# An antibody Fv against reactive intermediate/imine deaminase

The binder covers a surface of reactive intermediate/imine deaminase made mostly of three loops: one near the amino terminus, one further along the chain, and one toward the carboxyl terminus.

Target: MEFITATEAPAAIGPYSHAVVRNGLAYCSGALPLDPASMALVDGIEGQSEQVIKNMTAVLEAAGSSLNKVVKTTIFLSDMGDFPVVNRVYAAAFGEHKPARSTVQVAALPLGALIEIECIAEVE

Starting Fv: VH: EVQLVESGGGVVQPGGSLRLSCAASGFTFDDYMMSWIRQAPGKGLEWVSGIFPGSDKGYYRDSVKGRFTISRDNSRKTLYLQMNSLRAEDTAVYYCARPTDENPYERNLAYWGQGTTVTVSS VL: DIVMTQTPLSLPVTPGEPASISCRSNQDLRDSDGDNLLEWYLQKPGQSPRLLIYKASTRASGVPDRFSGSGAGTDFTLRISRVEAEDVGVYYCMQSRQIPFTFGQGTKVDIK

The two are predicted to dock like this:
């Protein structure tokens, strides 16, 4: 079992790893839309969606994976009304790759974030 | 009772090194962001460095980046600041601090130690 | 870096009268859920700083209710409704919206 820390992603805030690799799969923690240097939330849902995917990509790369090896995503939203913006940014980032996906609205996200995405990906 | 006690200050020549310690008690050390703040003689407060719970990645103000290293040892309940390549402008009282109890994402400076003095002079 | 500017830098006060300190930032301090990540600290002579207010208006535990914080976005005020002799010292605002966290220059409150 390998515990992954991605130096290009925002530091973990709590007792968890950015990802755990086991049996050829990376189990990635939910990515928050924090700028890795300032640890500030990026403004607005479009910017946050872009930053979450950037942060998730950094974690995947540290684990020896990539966006095109993602098998499952879970999208957590503070407001389901943001889904069209999130879906557009998500589609641009994944391109022709289409992981299994869940999208849910939650009561709150850490730091008042508008979006969080977790994923599971293959590691080769 | 929450307590933070800094130690490791002293007098050092420019270019020298010191390691500051902050011994914590009275709370679950592992759960909190920890910060170092300094105050030069007769000057205001300056945030120096911070480290989030569960992480070994330090964050720094620009003027100390590359020279100072923050770390934490959760088993010893101790925060550290390794200071290398010290300069006269690093002369200050150094405080450690932790936030309020509301949630693990708090970043404010609710509890402070009494400080340890670092003097950099030739 | 976010720049925090306090006014005034020196504030002579008469006990029993109100006092106010202003703090301005060059960037919006609100997070996504509308909380203002702005704190006020008091450093009494010869002591470590003490947290007075966080999230712009929430009093820290044990802080007397004569202290109140207000403001949003980039413009914030600390008010002391009736100044007491024990309130002398240097008051600092700090933003915790983004690293590096930055303090204002300080406001020295002293008895006339």
């Amino acid at each position: 079992m390998e515990f992954i820390t991605a130096t290009e992603a925002p530091a973990a805030i709590g007792p968890y790893s950015h990802a755990v690799v086991r049996n050829g799969l990376a189990y990635c923690s939910g990515a928050l839309p924090l700028d890795p240097a300032s640890m500030a939330l990026v403004d607005g849902i479009e910017g946050q969606s872009e930053q979450v995917i950037k942060n998730m990509t950094a974690v995947l790369e540290a684990a020896g994976s990539s966006l095109n090896k993602v098998v499952k995503t879970t999208i957590f939203l503070s407001d389901m009304g943001d889904f069209p913006v999130v879906n557009r940014v998500y589609a641009a980032a994944f391109g022709e790759h289409k992981p299994a996906r869940s999208t849910v609205q939650v009561a709150a996200l850490p730091l008042g974030a508008l979006i969080e995405i977790e994923c599971i990906a293959e590691v080769e | 009772e929450v307590q933070l006690v800094e130690s490791g200050g002293g007098v050092v020549q420019p270019g020298g090194s010191l390691r500051l310690s902050c011994a914590a008690s009275g709370f679950t050390f592992d759960d909190y962001m920890m910060s170092w703040i300094r105050q030069a003689p007769g000057k205001g407060l300056e945030w120096v460095s911070g480290i989030f719970p569960g992480s070994d990645k330090g964050y720094y103000r620009d003027s100390v980046k590359g020279r100072f290293t923050i770390s934490r040892d959760n088993s010893r309940k101790t925060l550290y600041l390794q200071m290398n390549s010290l300069r006269a402008e690093d002369t200050a009282v150094y405080y450690c601090a932790r936030p309020t109890d509301e949630n693990p994402y708090e970043r404010n400076l609710a509890y402070w130690g009494q400080g340890t003095t670092v003097t950099v002079s030739s | 870096d976010i720049v925090m500017t306090q006014t005034p830098l020196s504030l002579p006060v008469t006990p029993g009268e109100p006092a106010s300190i202003s703090c301005r930032s060059n960037q919006d301090l609100r997070d996504s859920d509308g909380d203002n990540l702005l704190e006020w600290y008091l450093q009494k002579p010869g002591q470590s700083p003490r947290l007075l207010i966080y999230k712009a208006s929430t009093r820290a535990s044990g802080v007397p209710d004569r202290f109140s914080g207000s403001g949003a976005g980039t413009d914030f005020t600390l008010r002391i409704s009736r100044v007491e002799a024990e309130d002398v010292g240097v008051y600092y605002c700090m933003q915790s919206r983004q690293i590096p966290f930055t303090f204002g220059q300080g406001t020295k409150v002293d008895i006339k």

The prefixes H: and L: mark the binder's heavy and light chains, each numbered sequentially; unprefixed residues belong to the target. In the starting design, CDR-H2 lies against Ala11, Ile13, Gly14 and Met39, while CDR-H3 reaches Ile13, Met39, Pro110 and Leu111. The light chain meets the stretch from Ser38 to Asp43, along with Gly112, Leu114 and the helical Gln48. Every structure here, and every gain, loss or tie, is a computational estimate rather than a measurement.

## The CDR1 loops

Once leucine is introduced in place of both H:Asp31 and L:Asp31, the Fv is predicted to become a tighter binder. The heavy aspartate has no stable contact and the light one only grazes Leu111, whereas the leucines rest on Pro15 and Leu111, respectively. L:Gln98 also gains contact with Ala40, and H:Pro53 loses a backbone hydrogen bond to Gly14. Covering nonpolar surface with nonpolar side chains plausibly helps, though neither swap is isolated. This candidate becomes the running best.

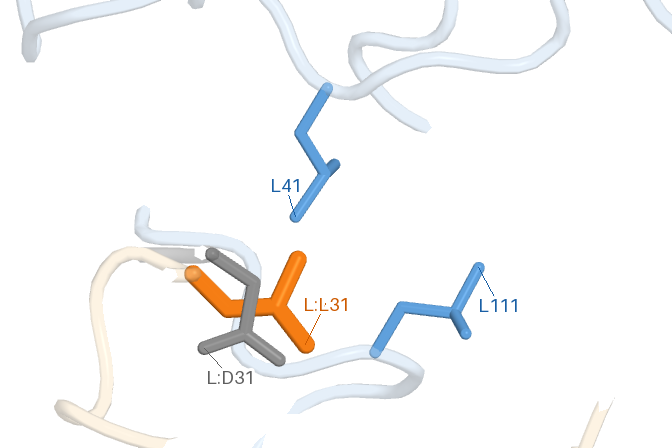
Leucine in place of L:Asp31 near Leu41 and Leu111, with the old side chain gray, the new one orange and target residues blue. Only one of the repeated predictions is pictured each time, with dashes for its possible hydrogen bonds; a bond that most other predictions lack is treated as absent in the text.

## CDR-H2 and its neighbors

According to the prediction, the candidate with glutamine in place of H:Phe52 binds worse than the running best. The phenyl ring spans Ala11, Ile13 and Met39; glutamine keeps the first two but loses Met39, and H:Tyr59 loses its hydrogen bond to the Pro36 backbone. A polar amide seems a poor substitute for a ring in this hydrophobic patch.

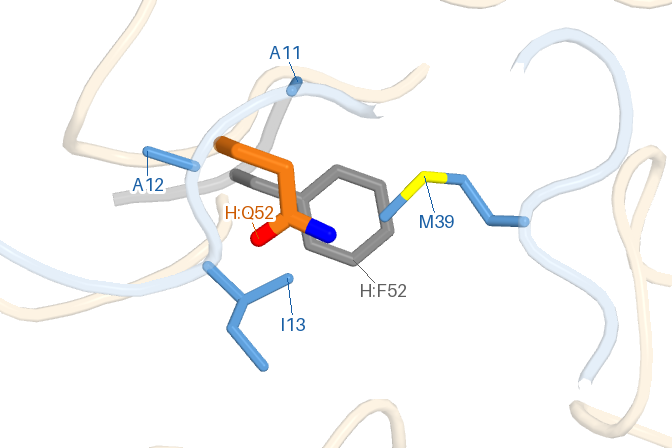
Glutamine in place of H:Phe52, with Ala11, Ala12, Ile13 and Met39.

Our calculations indicate that arginine in place of H:Gly54, with tryptophan in place of H:Tyr59, strongly disfavors complex formation. Arginine reaches Pro15, and tryptophan still lies against Ala11 and Met39. However, the tyrosine's hydrogen bonds to the Ala11 and Pro36 backbones disappear, as does the one from H:Lys57 to Thr7. These losses may outweigh the added contact.

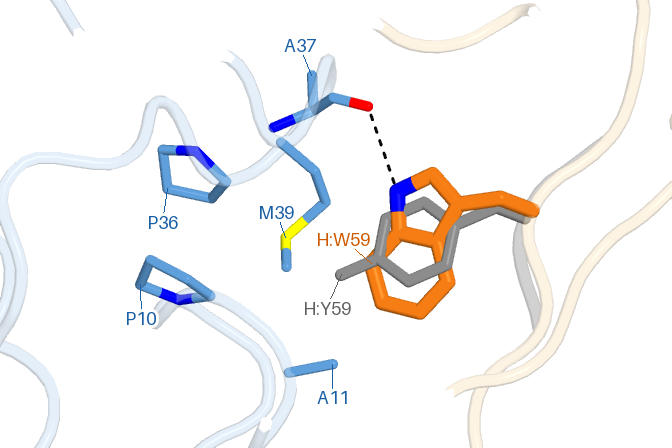
Tryptophan in place of H:Tyr59, with Pro10, Ala11, Pro36, Ala37 and Met39.

Scoring valine in place of H:Phe52, with alanine in place of H:Tyr105, suggests much poorer predicted binding. Valine retains only Ile13 of the ring's three partners, and alanine keeps Leu111 but gives up Ile13. New backbone hydrogen bonds to Ala12 and Gly14 accompany the loss of those to Thr7 and Pro36. Shrinking both aromatics probably leaves the patch around Ile13 underfilled.

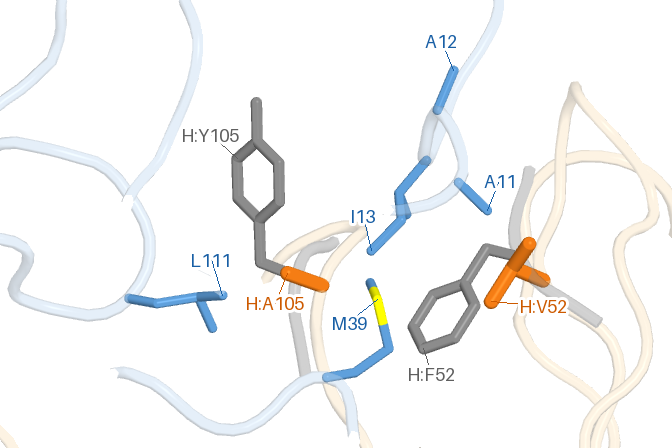
Valine in place of H:Phe52 and alanine in place of H:Tyr105, with Ala11, Ala12, Ile13, Met39 and Leu111.

## Around Met39 and Ile13

Benchmarked against the running best, the candidate with leucine in place of L:Ile99 ranks about equally for predicted binding. Both isomers sit against Ser38 and Met39 and make the same backbone hydrogen bond to Ser38, so the branching appears to matter little. The running best keeps isoleucine.

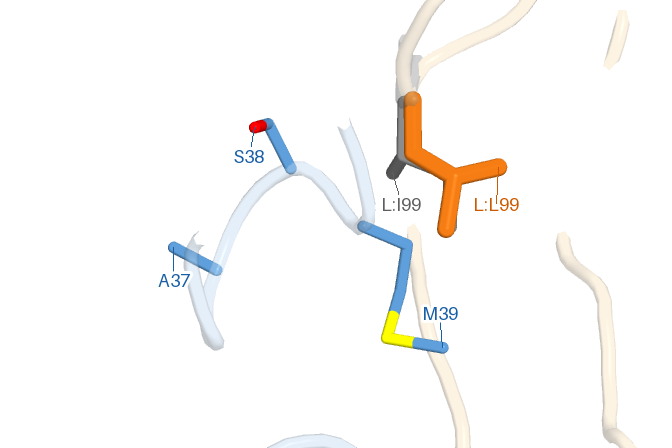
Leucine in place of L:Ile99, with Ala37, Ser38 and Met39.

Once arginine is introduced in place of H:Lys57, tryptophan in place of H:Tyr59 and aspartate in place of H:Arg107, the Fv is expected to become a far weaker binder. No reliable pose emerges, so new contacts cannot be read. All three original residues hydrogen-bond to target backbone, at Thr7, Ala11, Pro36 and Met39, and disturbing them together may remove too much anchoring.

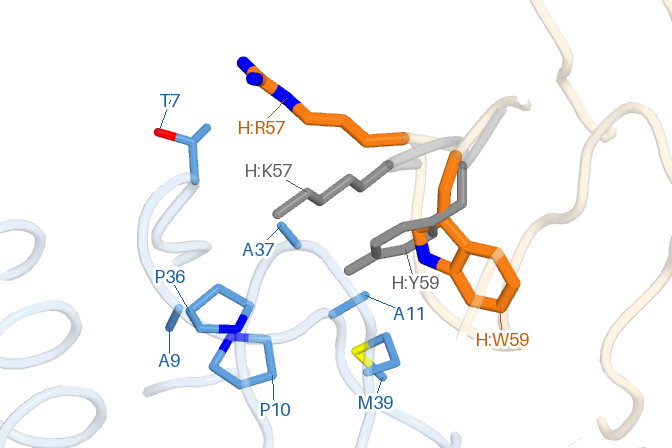
Tryptophan in place of H:Tyr59 and arginine in place of H:Lys57, laid onto the earlier pose, with Thr7, Ala11, Pro36 and Met39.

According to the prediction, the candidate with isoleucine in place of H:Phe52, glutamate in place of H:Lys57 and phenylalanine in place of L:Ile99 binds far worse. Its placement is also uncertain. The swaps remove the ring over Ile13, add bulk beside Ser38 and replace a hydrogen-bond donor to Thr7 with a carboxylate. Any of these could contribute.

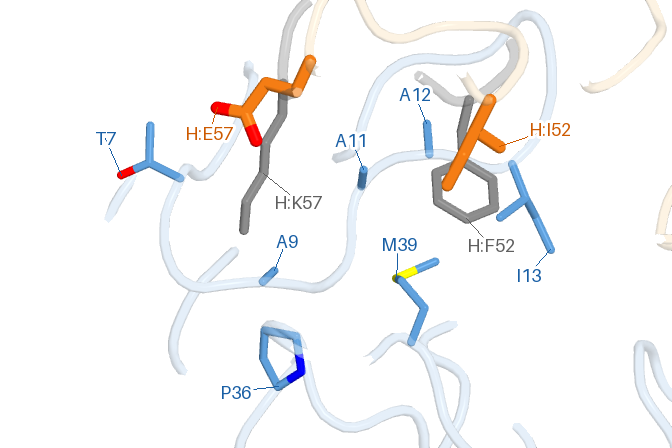
Isoleucine in place of H:Phe52 and glutamate in place of H:Lys57, with Thr7, Ala11, Ile13 and Met39.

Our calculations indicate that serine in place of H:Leu31, arginine in place of H:Ser55 and phenylalanine in place of H:Tyr105 together disfavor complex formation. Serine barely reaches Pro15, and arginine trades firm contact with Ala11 for several glancing ones. Phenylalanine keeps Ile13 and Leu111 and adds Pro110, making the first two swaps the likelier causes.

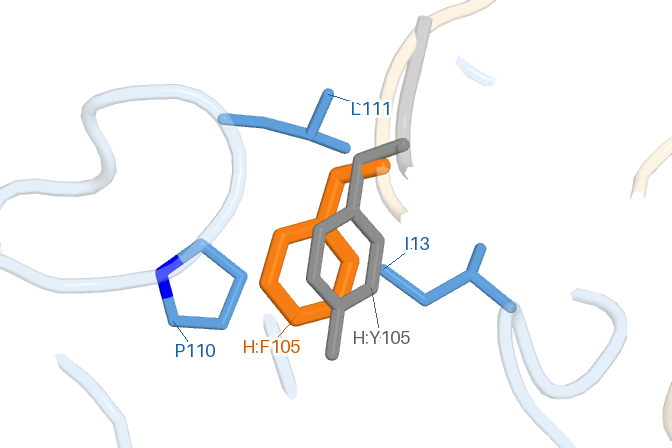
Phenylalanine in place of H:Tyr105, with Ile13, Pro110 and Leu111.

Scoring leucine in place of H:Phe52, serine in place of H:Arg107 and proline in place of L:Ile99 suggests much poorer predicted binding. The model cannot place this candidate with confidence. All three original residues touch Met39, and proline lacks a backbone NH, which could compromise the bond to Ser38.

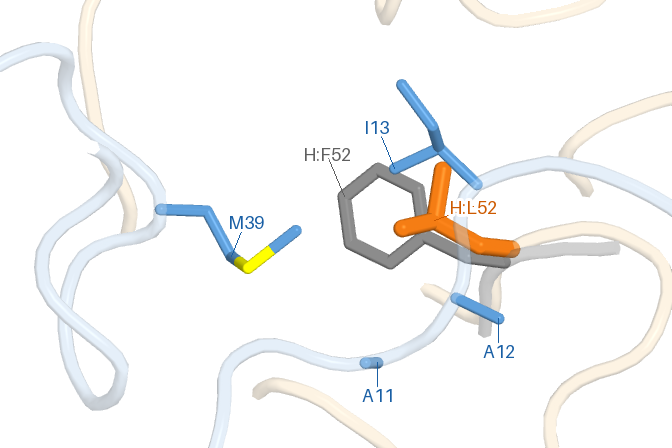
Leucine in place of H:Phe52, laid onto the earlier pose, with Ala11, Ala12, Ile13 and Met39.

## CDR-H3 and the light-chain loops

Benchmarked against the running best, the candidate with methionine in place of H:Arg107 ranks lower for predicted binding. Arginine both lies against Met39 and hydrogen-bonds to its backbone; methionine does neither and only brushes Leu111. Length and hydrophobicity apparently cannot replace the guanidinium donor.

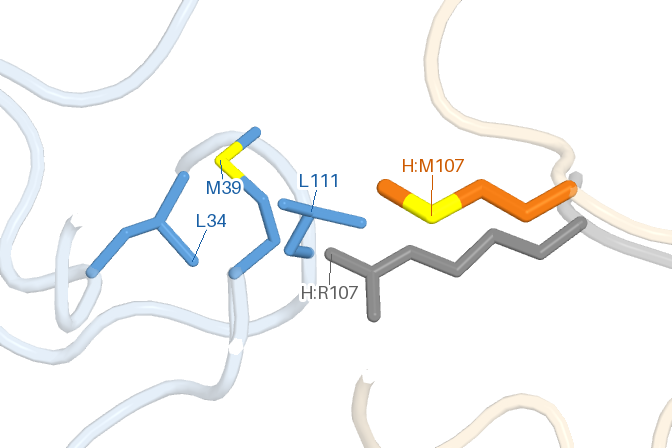
Methionine in place of H:Arg107, with Leu34, Met39 and Leu111.

Once glycine is introduced in place of H:Ser55, glutamate in place of H:Tyr105 and leucine in place of L:Ile99, the Fv is predicted to become a tighter binder. Glycine gives up Ala11, glutamate keeps Leu111 but not Ile13, and leucine preserves the isoleucine's contacts. Meanwhile, H:Asp56 gains contacts with Thr5 and Ala11 and a hydrogen bond to the Ala12 backbone, perhaps because glycine lets the loop resettle. Leucine alone is neutral earlier, which points toward the heavy-chain swaps without separating them. All three enter the running best.

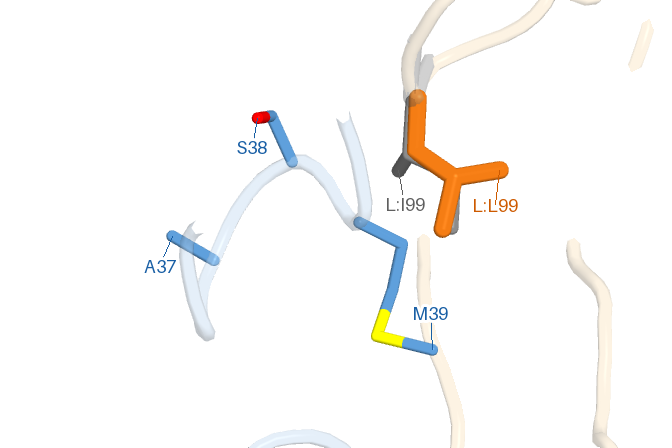
Leucine in place of L:Ile99, with Ala37, Ser38 and Met39.

According to the prediction, the candidate with glutamine in place of L:Asp33 and methionine in place of L:Arg97 binds about as well as the running best. Methionine loses the salt bridge to Asp43 and the hydrogen bond to the Leu41 backbone, while glutamine only skims Leu111 and Gly112. L:Ser32 leaves Gln48 and Leu114 for the Gly112 backbone. The contacts do not explain why these losses cost so little, and neither swap is kept.

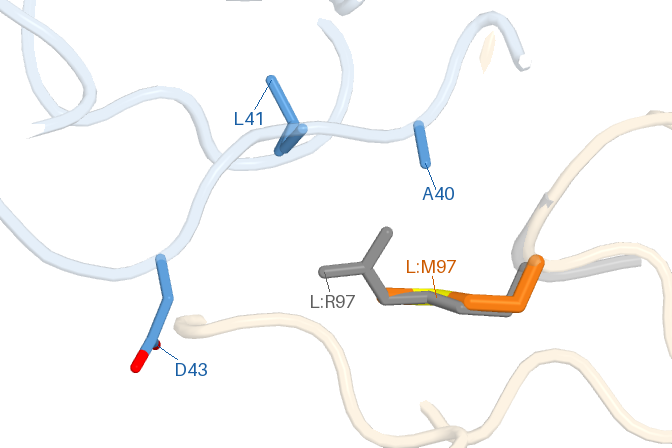
Methionine in place of L:Arg97, with Ala40, Leu41 and Asp43.

## CDR-H2 and the CDR1 loops

Our calculations indicate that valine in place of H:Phe52, on its own, strongly disfavors complex formation. No dependable pose remains. This candidate isolates the swap, and a small branched side chain presumably cannot bridge Ala11, Ile13 and Met39 as the ring does.

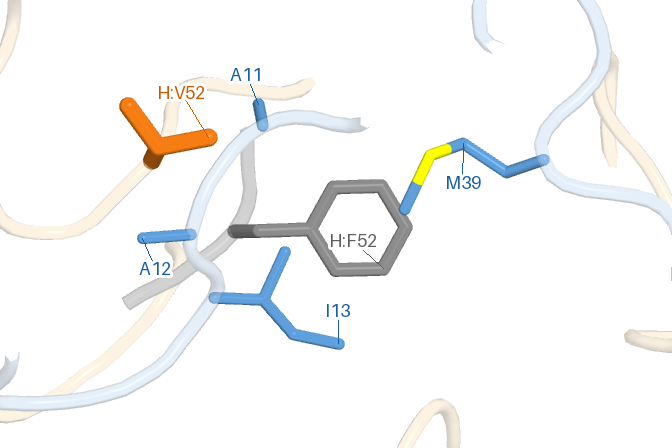
Valine in place of H:Phe52, with Ala11, Ala12, Ile13 and Met39.

Scoring tyrosine in place of H:Leu31, valine in place of H:Phe52 and asparagine in place of L:Ser32 suggests much poorer predicted binding. Tyrosine still covers Pro15, and asparagine keeps Leu114 but loses the hydrogen bond to Gln48. Valine makes only faint contacts, and CDR-H2 loses its hydrogen bonds to Ala12, although H:Glu105 gains Ile13, Tyr16 and Leu32. Given its effect alone, valine could account for the drop.

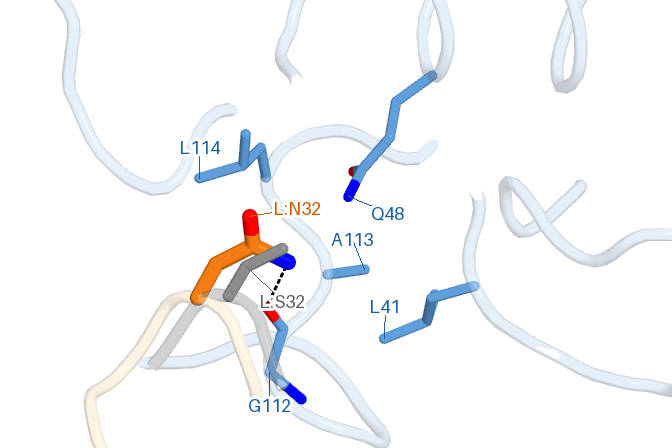
Asparagine in place of L:Ser32, with Leu41, Gln48, Gly112 and Leu114.

Benchmarked against the running best, the candidate with asparagine in place of L:Asp33 ranks higher for predicted binding. Both residues rest on Gly112, while the H:Asp56 bond to Ala12 and the H:Pro104 contact with Pro110 are lost, so the contacts offer no explanation. A neutral amide may be cheaper to desolvate than a carboxylate beside this uncharged loop. The swap joins the running best.

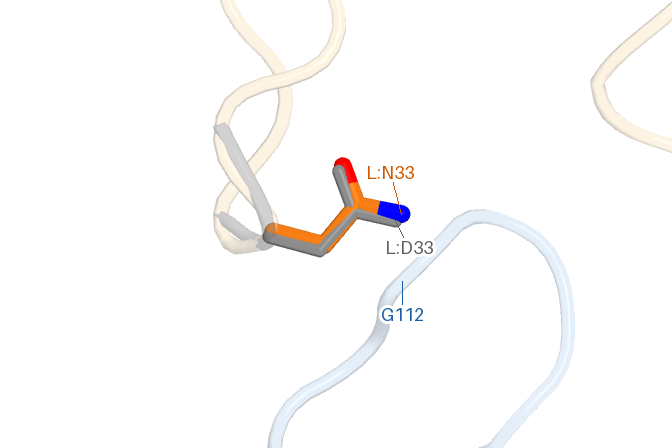
Asparagine in place of L:Asp33, with Gly112.

Once aspartate is introduced in place of H:Leu31 and arginine in place of L:Leu31, the Fv is expected to become a weaker binder. Aspartate scarcely reaches Pro15, and the H:Gly54 backbone bond to Gly14 disappears. Arginine keeps Leu41 and Leu111 and adds a hydrogen bond to the Leu111 backbone, but CDR-L3 loses packing against Ala40 and Leu41. Uncovering Pro15 is a plausible cause, though the swaps are not separated.

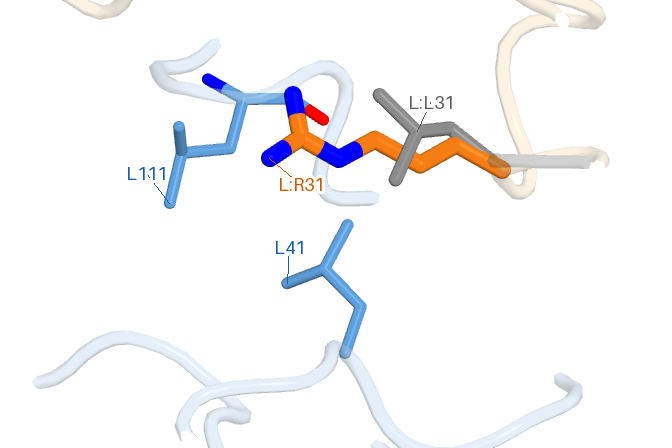
Arginine in place of L:Leu31, with Leu41 and Leu111.

## The complete interface

The overall best design carries H:Leu31, H:Gly55, H:Glu105, L:Leu31, L:Asn33 and L:Leu99. It is predicted to bind far better than the starting Fv, with a confidently modelled interface.

Final Fv: VH: EVQLVESGGGVVQPGGSLRLSCAASGFTFDLYMMSWIRQAPGKGLEWVSGIFPGGDKGYYRDSVKGRFTISRDNSRKTLYLQMNSLRAEDTAVYYCARPTDENPEERNLAYWGQGTTVTVSS VL: DIVMTQTPLSLPVTPGEPASISCRSNQDLRLSNGDNLLEWYLQKPGQSPRLLIYKASTRASGVPDRFSGSGAGTDFTLRISRVEAEDVGVYYCMQSRQLPFTFGQGTKVDIK

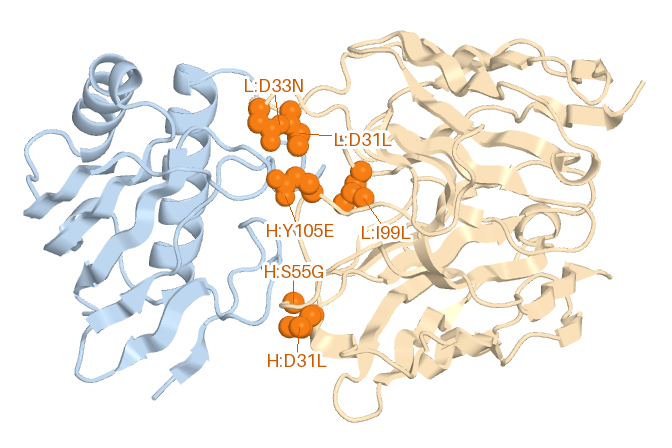
The final complex, with the target pale blue, the binder pale orange and side chains that differ from the start as orange spheres.

The predictions favor a binder that covers this target's nonpolar loop residues and hydrogen-bonds to the backbone between them. The clearest preferences are for the ring of H:Phe52 across Ala11, Ile13 and Met39, and for H:Arg107 as a donor to the Met39 backbone. H:Lys57 and H:Tyr59 also bond to backbone and appear worth keeping, although they are changed only in combinations.

Leucines over Pro15 and Leu111, and glycine at H:55, belong to favored combinations. Asparagine is preferred to aspartate beside Gly112, and either leucine or isoleucine suits L:99. An aromatic at H:105 and the salt bridge to Asp43 each appear dispensable in the settings tried. The predictions argue against smaller or polar residues at H:52, the loss of the donor at H:107 and, more tentatively, short polar residues at H:31 or added bulk at H:54, H:55 and H:59.